# Mutational analysis of a nanobody designed against a Balneatrix alpica diphosphokinase

The target is 2-amino-4-hydroxy-6-hydroxymethyldihydropteridine diphosphokinase from Balneatrix alpica.

Target sequence: MVKVWLGLGSNQQADYHIAAGLQALQQVFGHLRVSPIYRCAAVGFSGPAFYNLVVELHTDWSLDTLAQWLRQLEYRYGRPAQAQKYSGRTLDIDILSYADYCGSYPLAGRQRVQLPREDLLQPFVLAPLAALAPEACAPGQAQSCQQLWQLHFPAGLAGLNYEEVRLDWQAPLAIPQAS

Starting nanobody (VHH) and first baseline, numbered sequentially along the chain: QVQLQESGGGLVQAGGSLRLSCAASGGTLVLYDMAWFRQAPGKAREFAAGIINFGDITDYEDSVKGRFTISRDNAKNTMYLQMNSLKPEDTAVYYCAAVDLTFLDVLHSLDLYEYWGKGTQVTVSS

Predicted complex (target, then binder):
């Protein structure tokens, strides 16, 4: 079995879609380690706030099988039965790292993936990752996630206007009301 | 392109059990939603049981619910149908079917399935 880090995000019906994604991952992969969920408390912004988190799981699946299945999960929850007006990108799931893979790898459909993901050090990835796995070093990184977090973002969550979202994602899903 | 092969059919006495297998090649079953359909003599092919590829969420035709169990073994790339308490009306050719993506509310829809096995005969005597 190999260790995988996934980045999850949503900016539409985020409580519902993050919970649905986490429940699906847990049902298929079993035990998950789930980071705090962060959103940006923006000032003077336009558009909906993004929720971001990191999930750690273990699997025997190949990179290509995992990538295809995650795309199917995104597509399945992009069209919930009760929310036609919320169609589009409602759940994003990215592979941040897969085992010790470091480089560019082919996927089905003539696609390629860079691992670790290019945006690994971006604050919406690194903040939840450092909270989840502070002592771990991503492939290609000599410093731990906590060290990278402190180096790159010394003002912490407050300096980024990030706040933690409390979500009981293991509770039964509540289908969003039409409005 | 996935290819499907059923096995495990045969003749069984009413009240007995059989386990059908659907082995896949040329693709991995975790990427497919799958179902068992059955066709009794002189009847249309009908949904029996289905399983979608995340969380192993299942659905069953009412007449088999509680007696049949659909499952899969990802390591063996094989789907199963455990059939218990068999009745003469369960006599049919059983087909496994697969599709890249479907949804729970249409899992029974025969027209959505793209890949089919050749079928295996199940005969239940009284």
């Amino acid at each position: 079995m190999v260790k995988v880090w996934l980045g999850l995000g949503s900016n539409q019906q985020a409580d519902y879609h993050i919970a649905a994604g986490l429940q699906a991952l847990q049902q298929v992969f079993g035990h998950l380690r789930v980071s705090p969920i962060y959103r940006c408390a923006a000032v003077g912004f336009s558009g909906p706030a993004f929720y971001n988190l990191v999930v750690e799981l273990h699997t025997d699946w190949s990179l290509d099988t995992l990538a295809q299945w995650l795309r199917q999960l995104e597509y399945r929850y992009g069209r919930p039965a009760q929310a036609q007006k919320y169609s589009g990108r409602t759940l994003d799931i990215d592979i941040l790292s897969y085992a010790d893979y470091c480089g560019s790898y082919p996927l089905a459909g003539r696609q390629r993936v860079q691992l670790p993901r290019e945006d690994l050090l971006q604050p919406f990835v690194l903040a939840p990752l450092a909270a989840l796995a502070p002592e771990a070093c991503a492939p290609g990184q000599a410093q731990s996630c906590q060290q990278l977090w402190q180096l790159h973002f010394p003002a912490g969550l407050a300096g980024l206007n990030y706040e933690e979202v409390r979500l009981d994602w293991q509770a039964p899903l509540a289908i969003p009301q039409a409005s | 392109q996935v290819q499907l092969q059923e096995s495990g059919g045969g003749l069984v006495q009413a009240g007995g059990s059989l386990r059908l297998s659907c082995a896949a090649s040329g693709g991995t079953l975790v990427l497919y939603d799958m179902a068992w359909f059955r066709q009794a003599p002189g009847k249309a092919r009908e949904f029996a049981a289905g399983i979608i590829n995340f969380g192993d969420i299942t659905d069953y035709e009412d007449s088999v619910k509680g007696r049949f169990t659909i499952s899969r073994d990802n390591a063996k790339n094989t789907m199963y149908l455990q059939m218990n308490s068999l009745k003469p009306e369960d006599t049919a050719v059983y087909y496994c079917a697969a599709v890249d993506l479907t949804f729970l509310d249409v899992l029974h829809s025969l027209d959505l399935y793209e890949y089919w096995g050749k079928g295996t005969q199940v005969t239940v005597s009284s």

All structures and binding outcomes described here are computational predictions, and none has been measured.

1. The first round introduces I52N into CDR2 of the nanobody, and the variant underperforms the baseline in silico. The original isoleucine only grazes R76, on a helix of the target. With asparagine there is no reliable model of the complex, so the new contacts are unknown. So light a contact hardly explains the decline, and the hydrophobic side chain may matter more for supporting its own loop.

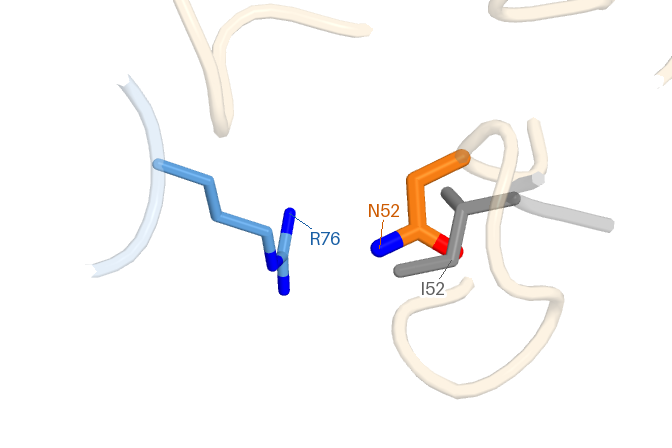
Close-up of I52N beside target R76, with the old side chain in gray, the new one in orange and the target in blue. Throughout, dashed lines are the polar contacts of just the one model drawn; the text goes by what most predictions agree on, which may be fewer bonds.

2. With D33S in CDR1, the modelled interface deteriorates. The binder's D33 forms a salt bridge with target R76, setting a negative carboxylate against the positive guanidinium group. Serine is shorter and neutral and cannot make that pairing. Its variant has no dependable pose, but the missing salt bridge is a likely cause.

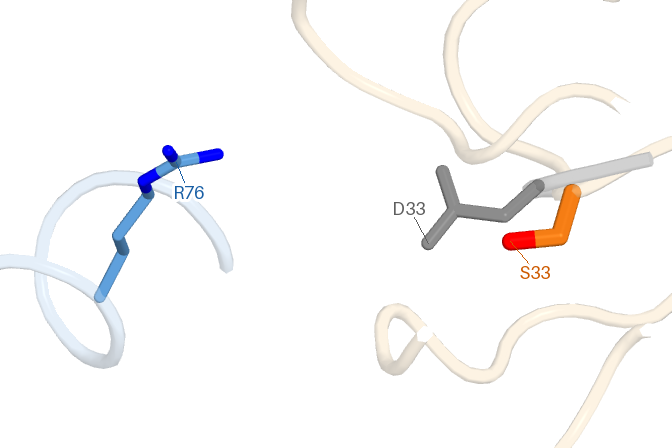
Close-up of D33S with target R76.

3. D33E, at the same position, also scores below the baseline. Glutamate keeps the charge with which aspartate engages target R76 but carries it one methylene further out, and the complex cannot be modelled with confidence. Together, the two substitutions suggest that this position needs both a negative charge and the short reach of aspartate.

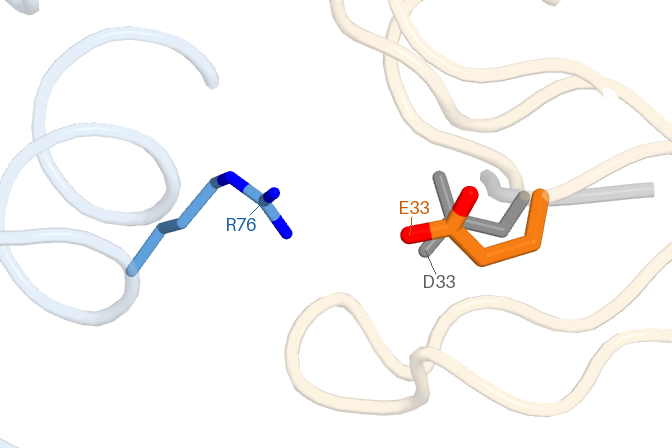
Close-up of D33E with target R76.

4. I52E returns to CDR2 and underperforms in silico. An acid might seem a natural partner for target R76, which the isoleucine brushes, yet no credible pose emerges to show such a pairing. With both asparagine and glutamate disfavored, position 52 appears to prefer a nonpolar side chain, despite the charged residue nearby.

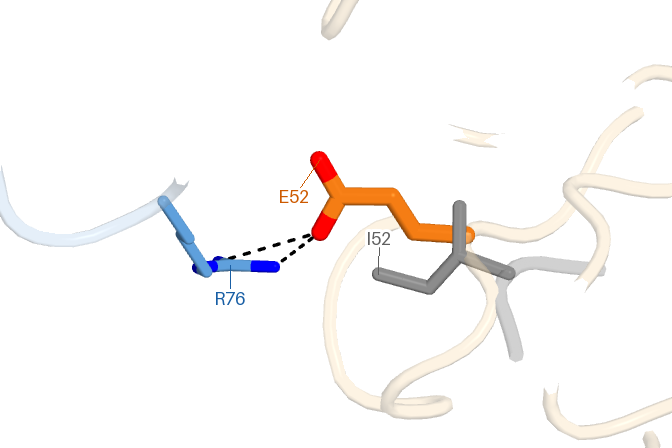
Close-up of I52E with target R76.

5. Two CDR2 mutations, N53H and I57V, are made together, and the pair scores below the baseline. The binder's N53 makes a backbone hydrogen bond with target W69 and further hydrogen bonds with Q72 and R76, whereas I57 has only a marginal contact with target Q27. The variant's placement is uncertain. A bulkier imidazole ring may be unable to reproduce the bonding of the small amide, which makes N53H the likelier cause, although neither mutation is tested alone.

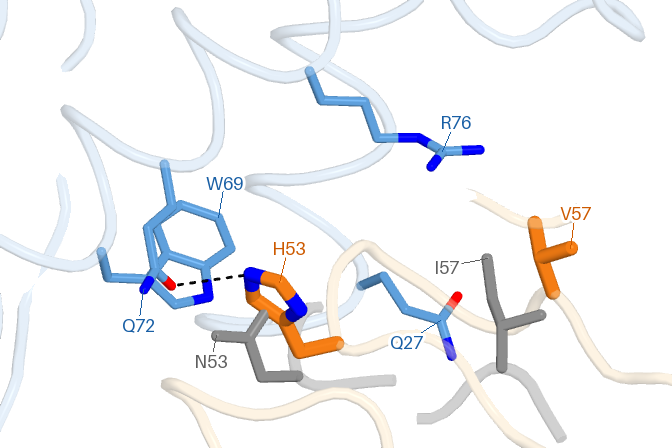
Close-up of N53H and I57V with target Q27, W69, Q72 and R76.

6. F103E, in CDR3, leaves the modelled interface about level with the baseline and is not adopted. The phenylalanine lies against target R76 and R79, while the glutamate retains just a glancing contact with R76. Either the ring contributes little, or a negative charge near two arginines makes up for the lost packing, though no salt bridge appears.

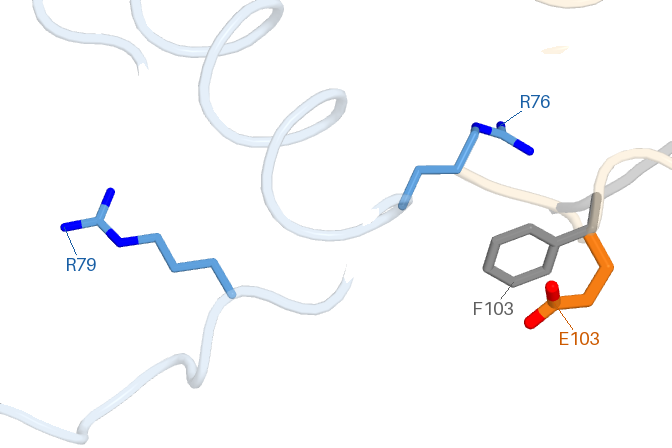
Close-up of F103E with target R76 and R79.

7. When T28E and L31S are combined in CDR1, the variant underperforms in silico. The binder's T28 sits at the fringe of the site, just reaching target T65. L31 is far more involved, resting against target T65, Q68 and W69 and making a backbone hydrogen bond with Q72. No trustworthy pose is obtained for the variant. Serine would offer little of leucine's nonpolar surface to this helical patch, but the glutamate may share responsibility.

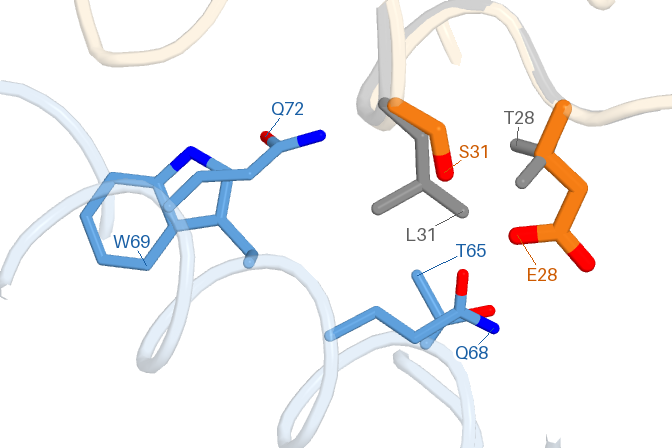
Close-up of L31S and T28E, with the variant laid onto the earlier design's pose beside target T65, Q68, W69 and Q72.

8. F54I changes CDR2, and the modelled interface improves greatly. The phenylalanine contacts target A24, W69, R76 and Y77, whereas the isoleucine sits against only W69 and R76. The gain therefore does not come from touching more of the target. One interpretation is that the ring is too bulky for this spot between helices, and that a compact, branched side chain stays hydrophobic while letting the loop settle more comfortably. F54I is carried forward into the new baseline.

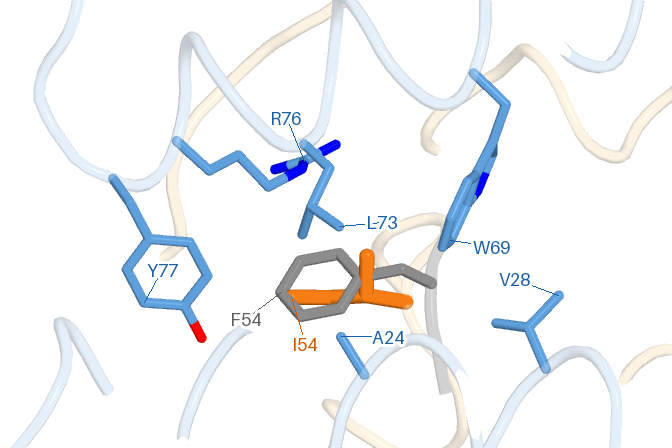
Close-up of F54I with target A24, V28, W69, L73, R76 and Y77.

9. I52N is tried again, now alongside I54, and scores far below the baseline. In this background the binder's I52 lies firmly against target R76, while the asparagine variant again lacks a reliable pose. Arginine has a hydrocarbon stem and a flat face that can both accept nonpolar neighbors, and a small polar amide is probably a poor substitute in that role.

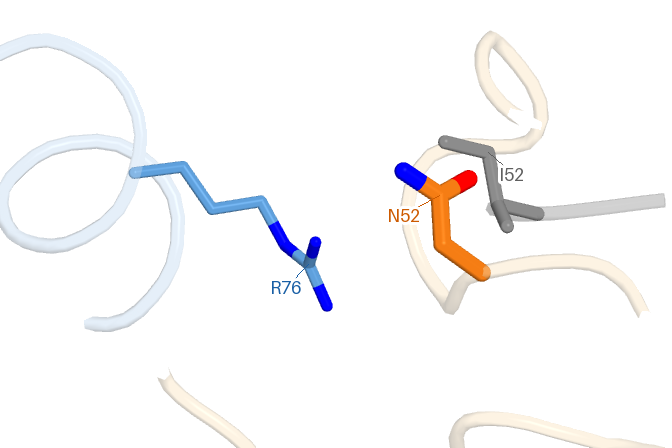
Close-up of I52N with target R76.

10. The CDR3 mutation D105E underperforms by a wide margin in silico. Neither the aspartate nor the glutamate keeps a stable contact with the target, so the contacts do not explain the result. The shorter side chain may help to shape the loop. A chemically conservative change can evidently be costly in the models even away from the direct contacts.

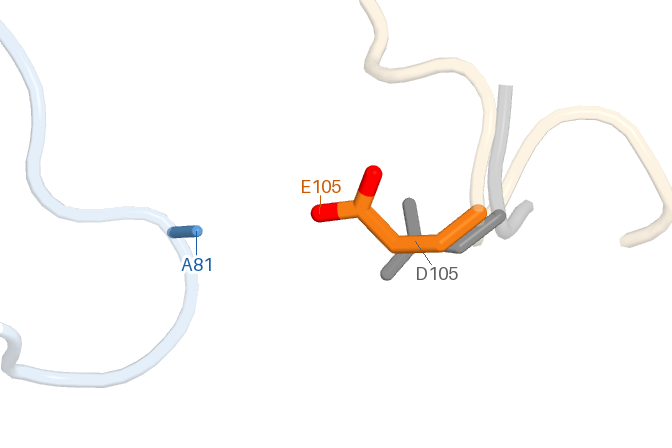
Close-up of D105E with target A81.

11. I52L in CDR2 and T102I in CDR3 enter together, and the variant outperforms the baseline in silico. The leucine touches target R76 more lightly than the isoleucine did, and binder position 102 keeps its backbone hydrogen bond with R76, an interaction that does not need the threonine hydroxyl. No new contact at either position accounts for the gain. Leucine preserves the nonpolar character of position 52 and isoleucine keeps the branching of threonine, so subtler packing may be involved, but the credit cannot be divided. Both mutations join the baseline.

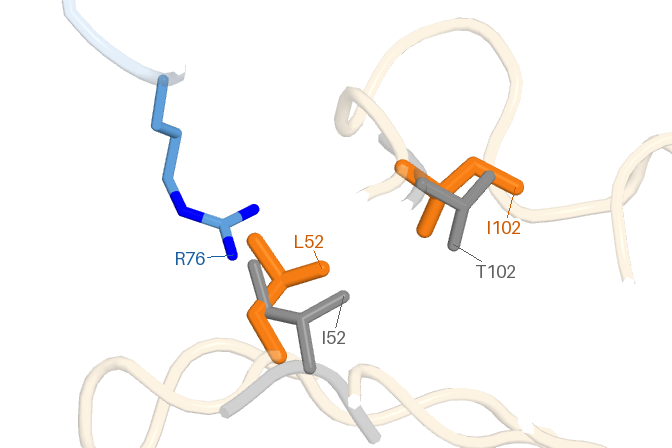
Close-up of T102I and I52L with target R76.

12. With L52N and D56N, both in CDR2, the modelled interface deteriorates sharply. In the baseline, L52 skims target R76 and D56 skims target Q27, and the variant cannot be placed with any certainty. The result agrees with the earlier polar substitutions at position 52, although removing the charge at position 56 could add to the loss.

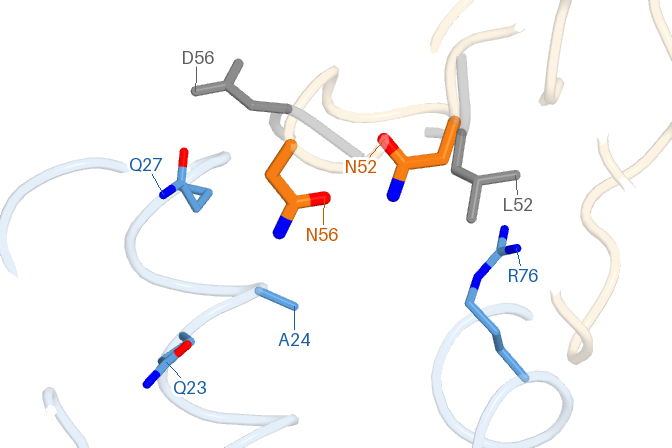
Close-up of D56N and L52N, with the variant laid onto the earlier design's pose beside target Q23, A24, Q27 and R76.

13. The CDR3 pair F103N and D111E scores below the baseline. The binder's F103 rests on target R76, but the asparagine makes no lasting contact, and nearby L101 also loses its packing against target Q72. Binder position 111 has no persistent target contact with either acid. This part of CDR3 may loosen when position 103 has neither a ring nor a negative charge to offer the arginine, which would fit the tolerance of F103E. An indirect effect of D111E remains possible.

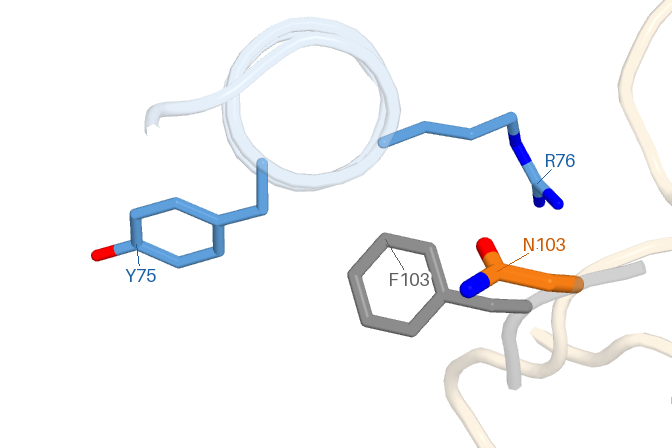
Close-up of F103N with target Y75 and R76.

14. L107M, also in CDR3, scores on a par with the baseline. Neither side chain engages the target consistently, and exchanging one hydrophobic residue for another of similar size seems to be tolerated here. Elsewhere, the binder's I54 gains packing against target Y77 and its F103 against target Y75, but these extra contacts bring no predicted advantage. The baseline keeps L107.

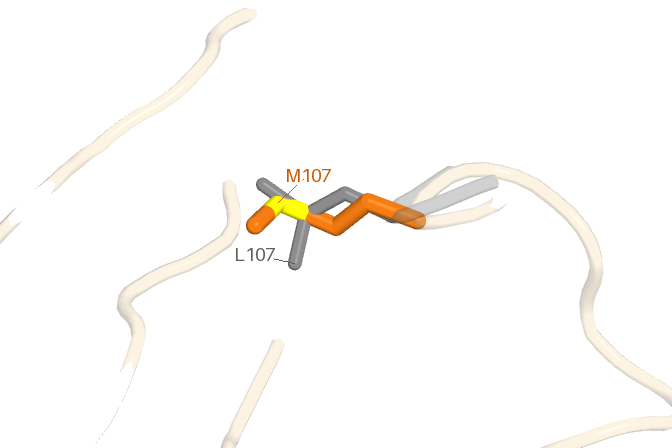
Close-up of L107M, with no target residue near enough to be drawn.

15. T28K in CDR1 is combined with D56N in CDR2, and the variant underperforms in silico. The lysine, like the threonine, makes only slight contact with target T65. At binder position 56, a faint contact with target Q27 becomes a backbone hydrogen bond. That bond is not enough to make the pair favorable, and the contacts alone do not reveal which mutation is costly.

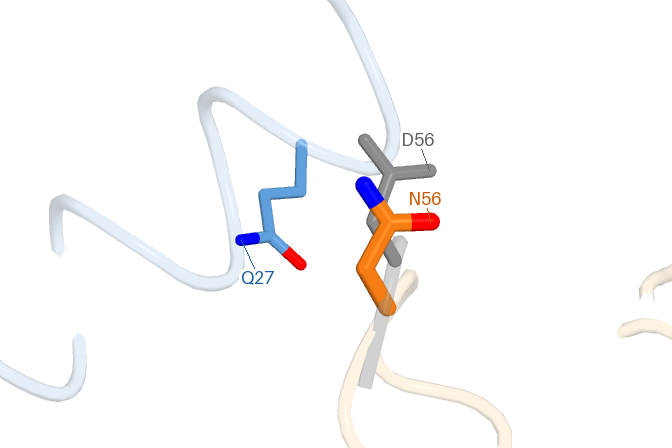
Close-up of D56N with target Q27.

16. Pairing L52N in CDR2 with D105E in CDR3 gives a variant that scores far below the baseline. L52 has a light contact with target R76 and D105 has no sustained target contact, while the double mutant yields no dependable pose. Asparagine at 52 and glutamate at 105 have each been strongly disfavored alone on the preceding baseline, so both probably contribute.

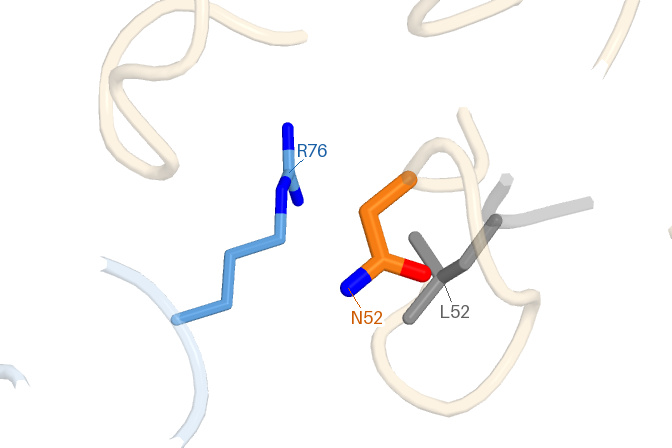
Close-up of L52N with target R76.

17. With T28K alone in CDR1, the modelled interface deteriorates. Both residues merely graze target T65, so the contacts offer no explanation, though a long, charged side chain may suit this loop less well than a small, neutral one. The lysine is sufficient to produce a decline like that of round 15, which leaves the separate effect of D56N unresolved. The baseline is unchanged.

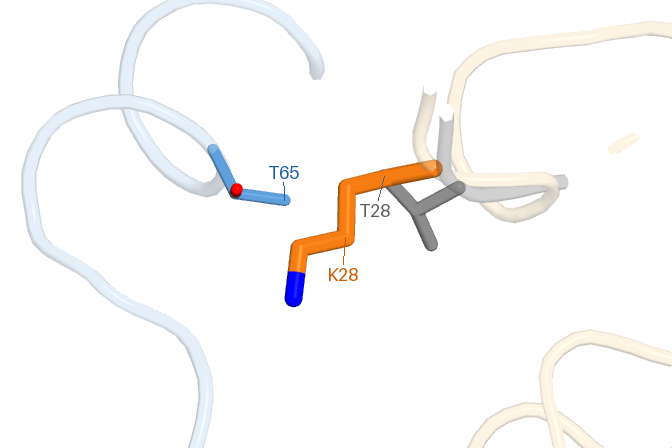
Close-up of T28K with target T65.

The best design overall is the baseline established in round 11, which carries I52L, F54I and T102I. It far outperforms the starting nanobody in silico, although its predicted interface is only moderately confident.

Final sequence: QVQLQESGGGLVQAGGSLRLSCAASGGTLVLYDMAWFRQAPGKAREFAAGILNIGDITDYEDSVKGRFTISRDNAKNTMYLQMNSLKPEDTAVYYCAAVDLIFLDVLHSLDLYEYWGKGTQVTVSS

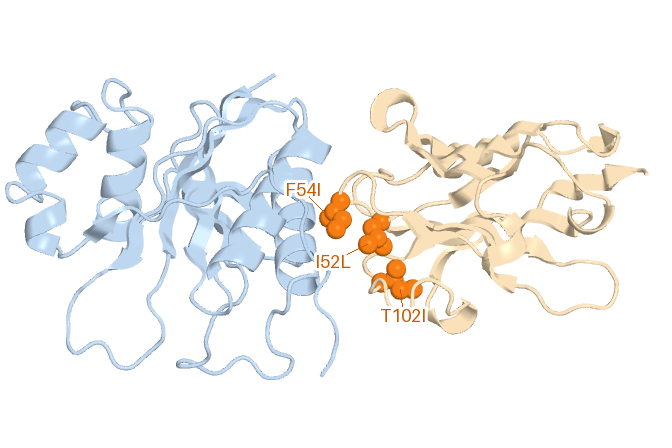
The whole final complex, with the target in pale blue, the binder in pale orange and the side chains that differ from the start as orange spheres.

The predictions favor a binder organized around target R76 and the helical surface formed by T65, Q68, W69 and Q72. In the final model, R76 makes a salt bridge with the binder's D33, a hydrogen bond with N53 and a backbone hydrogen bond with I102, while I54 and F103 lie against it. Target Q72 is a second anchor, hydrogen bonding with the binder's L31, N53 and D100 and contacting L101. In CDR1, L31 covers target T65, Q68 and W69, and V30 meets W61 in a target loop.

The side chains with the clearest predicted support are aspartate at binder position 33, an aliphatic residue at 52, and isoleucine in preference to phenylalanine at 54. Leucine at 52 and isoleucine at 102 are favored as a pair. L31 and N53 appear worth keeping for their packing and hydrogen bonding respectively, although each is changed only alongside another mutation. Position 103 accepts phenylalanine or glutamate about equally on the starting background, and 107 accepts leucine or methionine.

The models argue against polar or charged residues at 52, serine or glutamate at 33, lysine at 28 and glutamate at 105. They give no reason to add further acids simply because the site contains arginine, or to pursue extra contacts for their own sake. What they favor is one well-placed salt bridge to R76, with hydrogen bonds and closely fitting nonpolar side chains around it.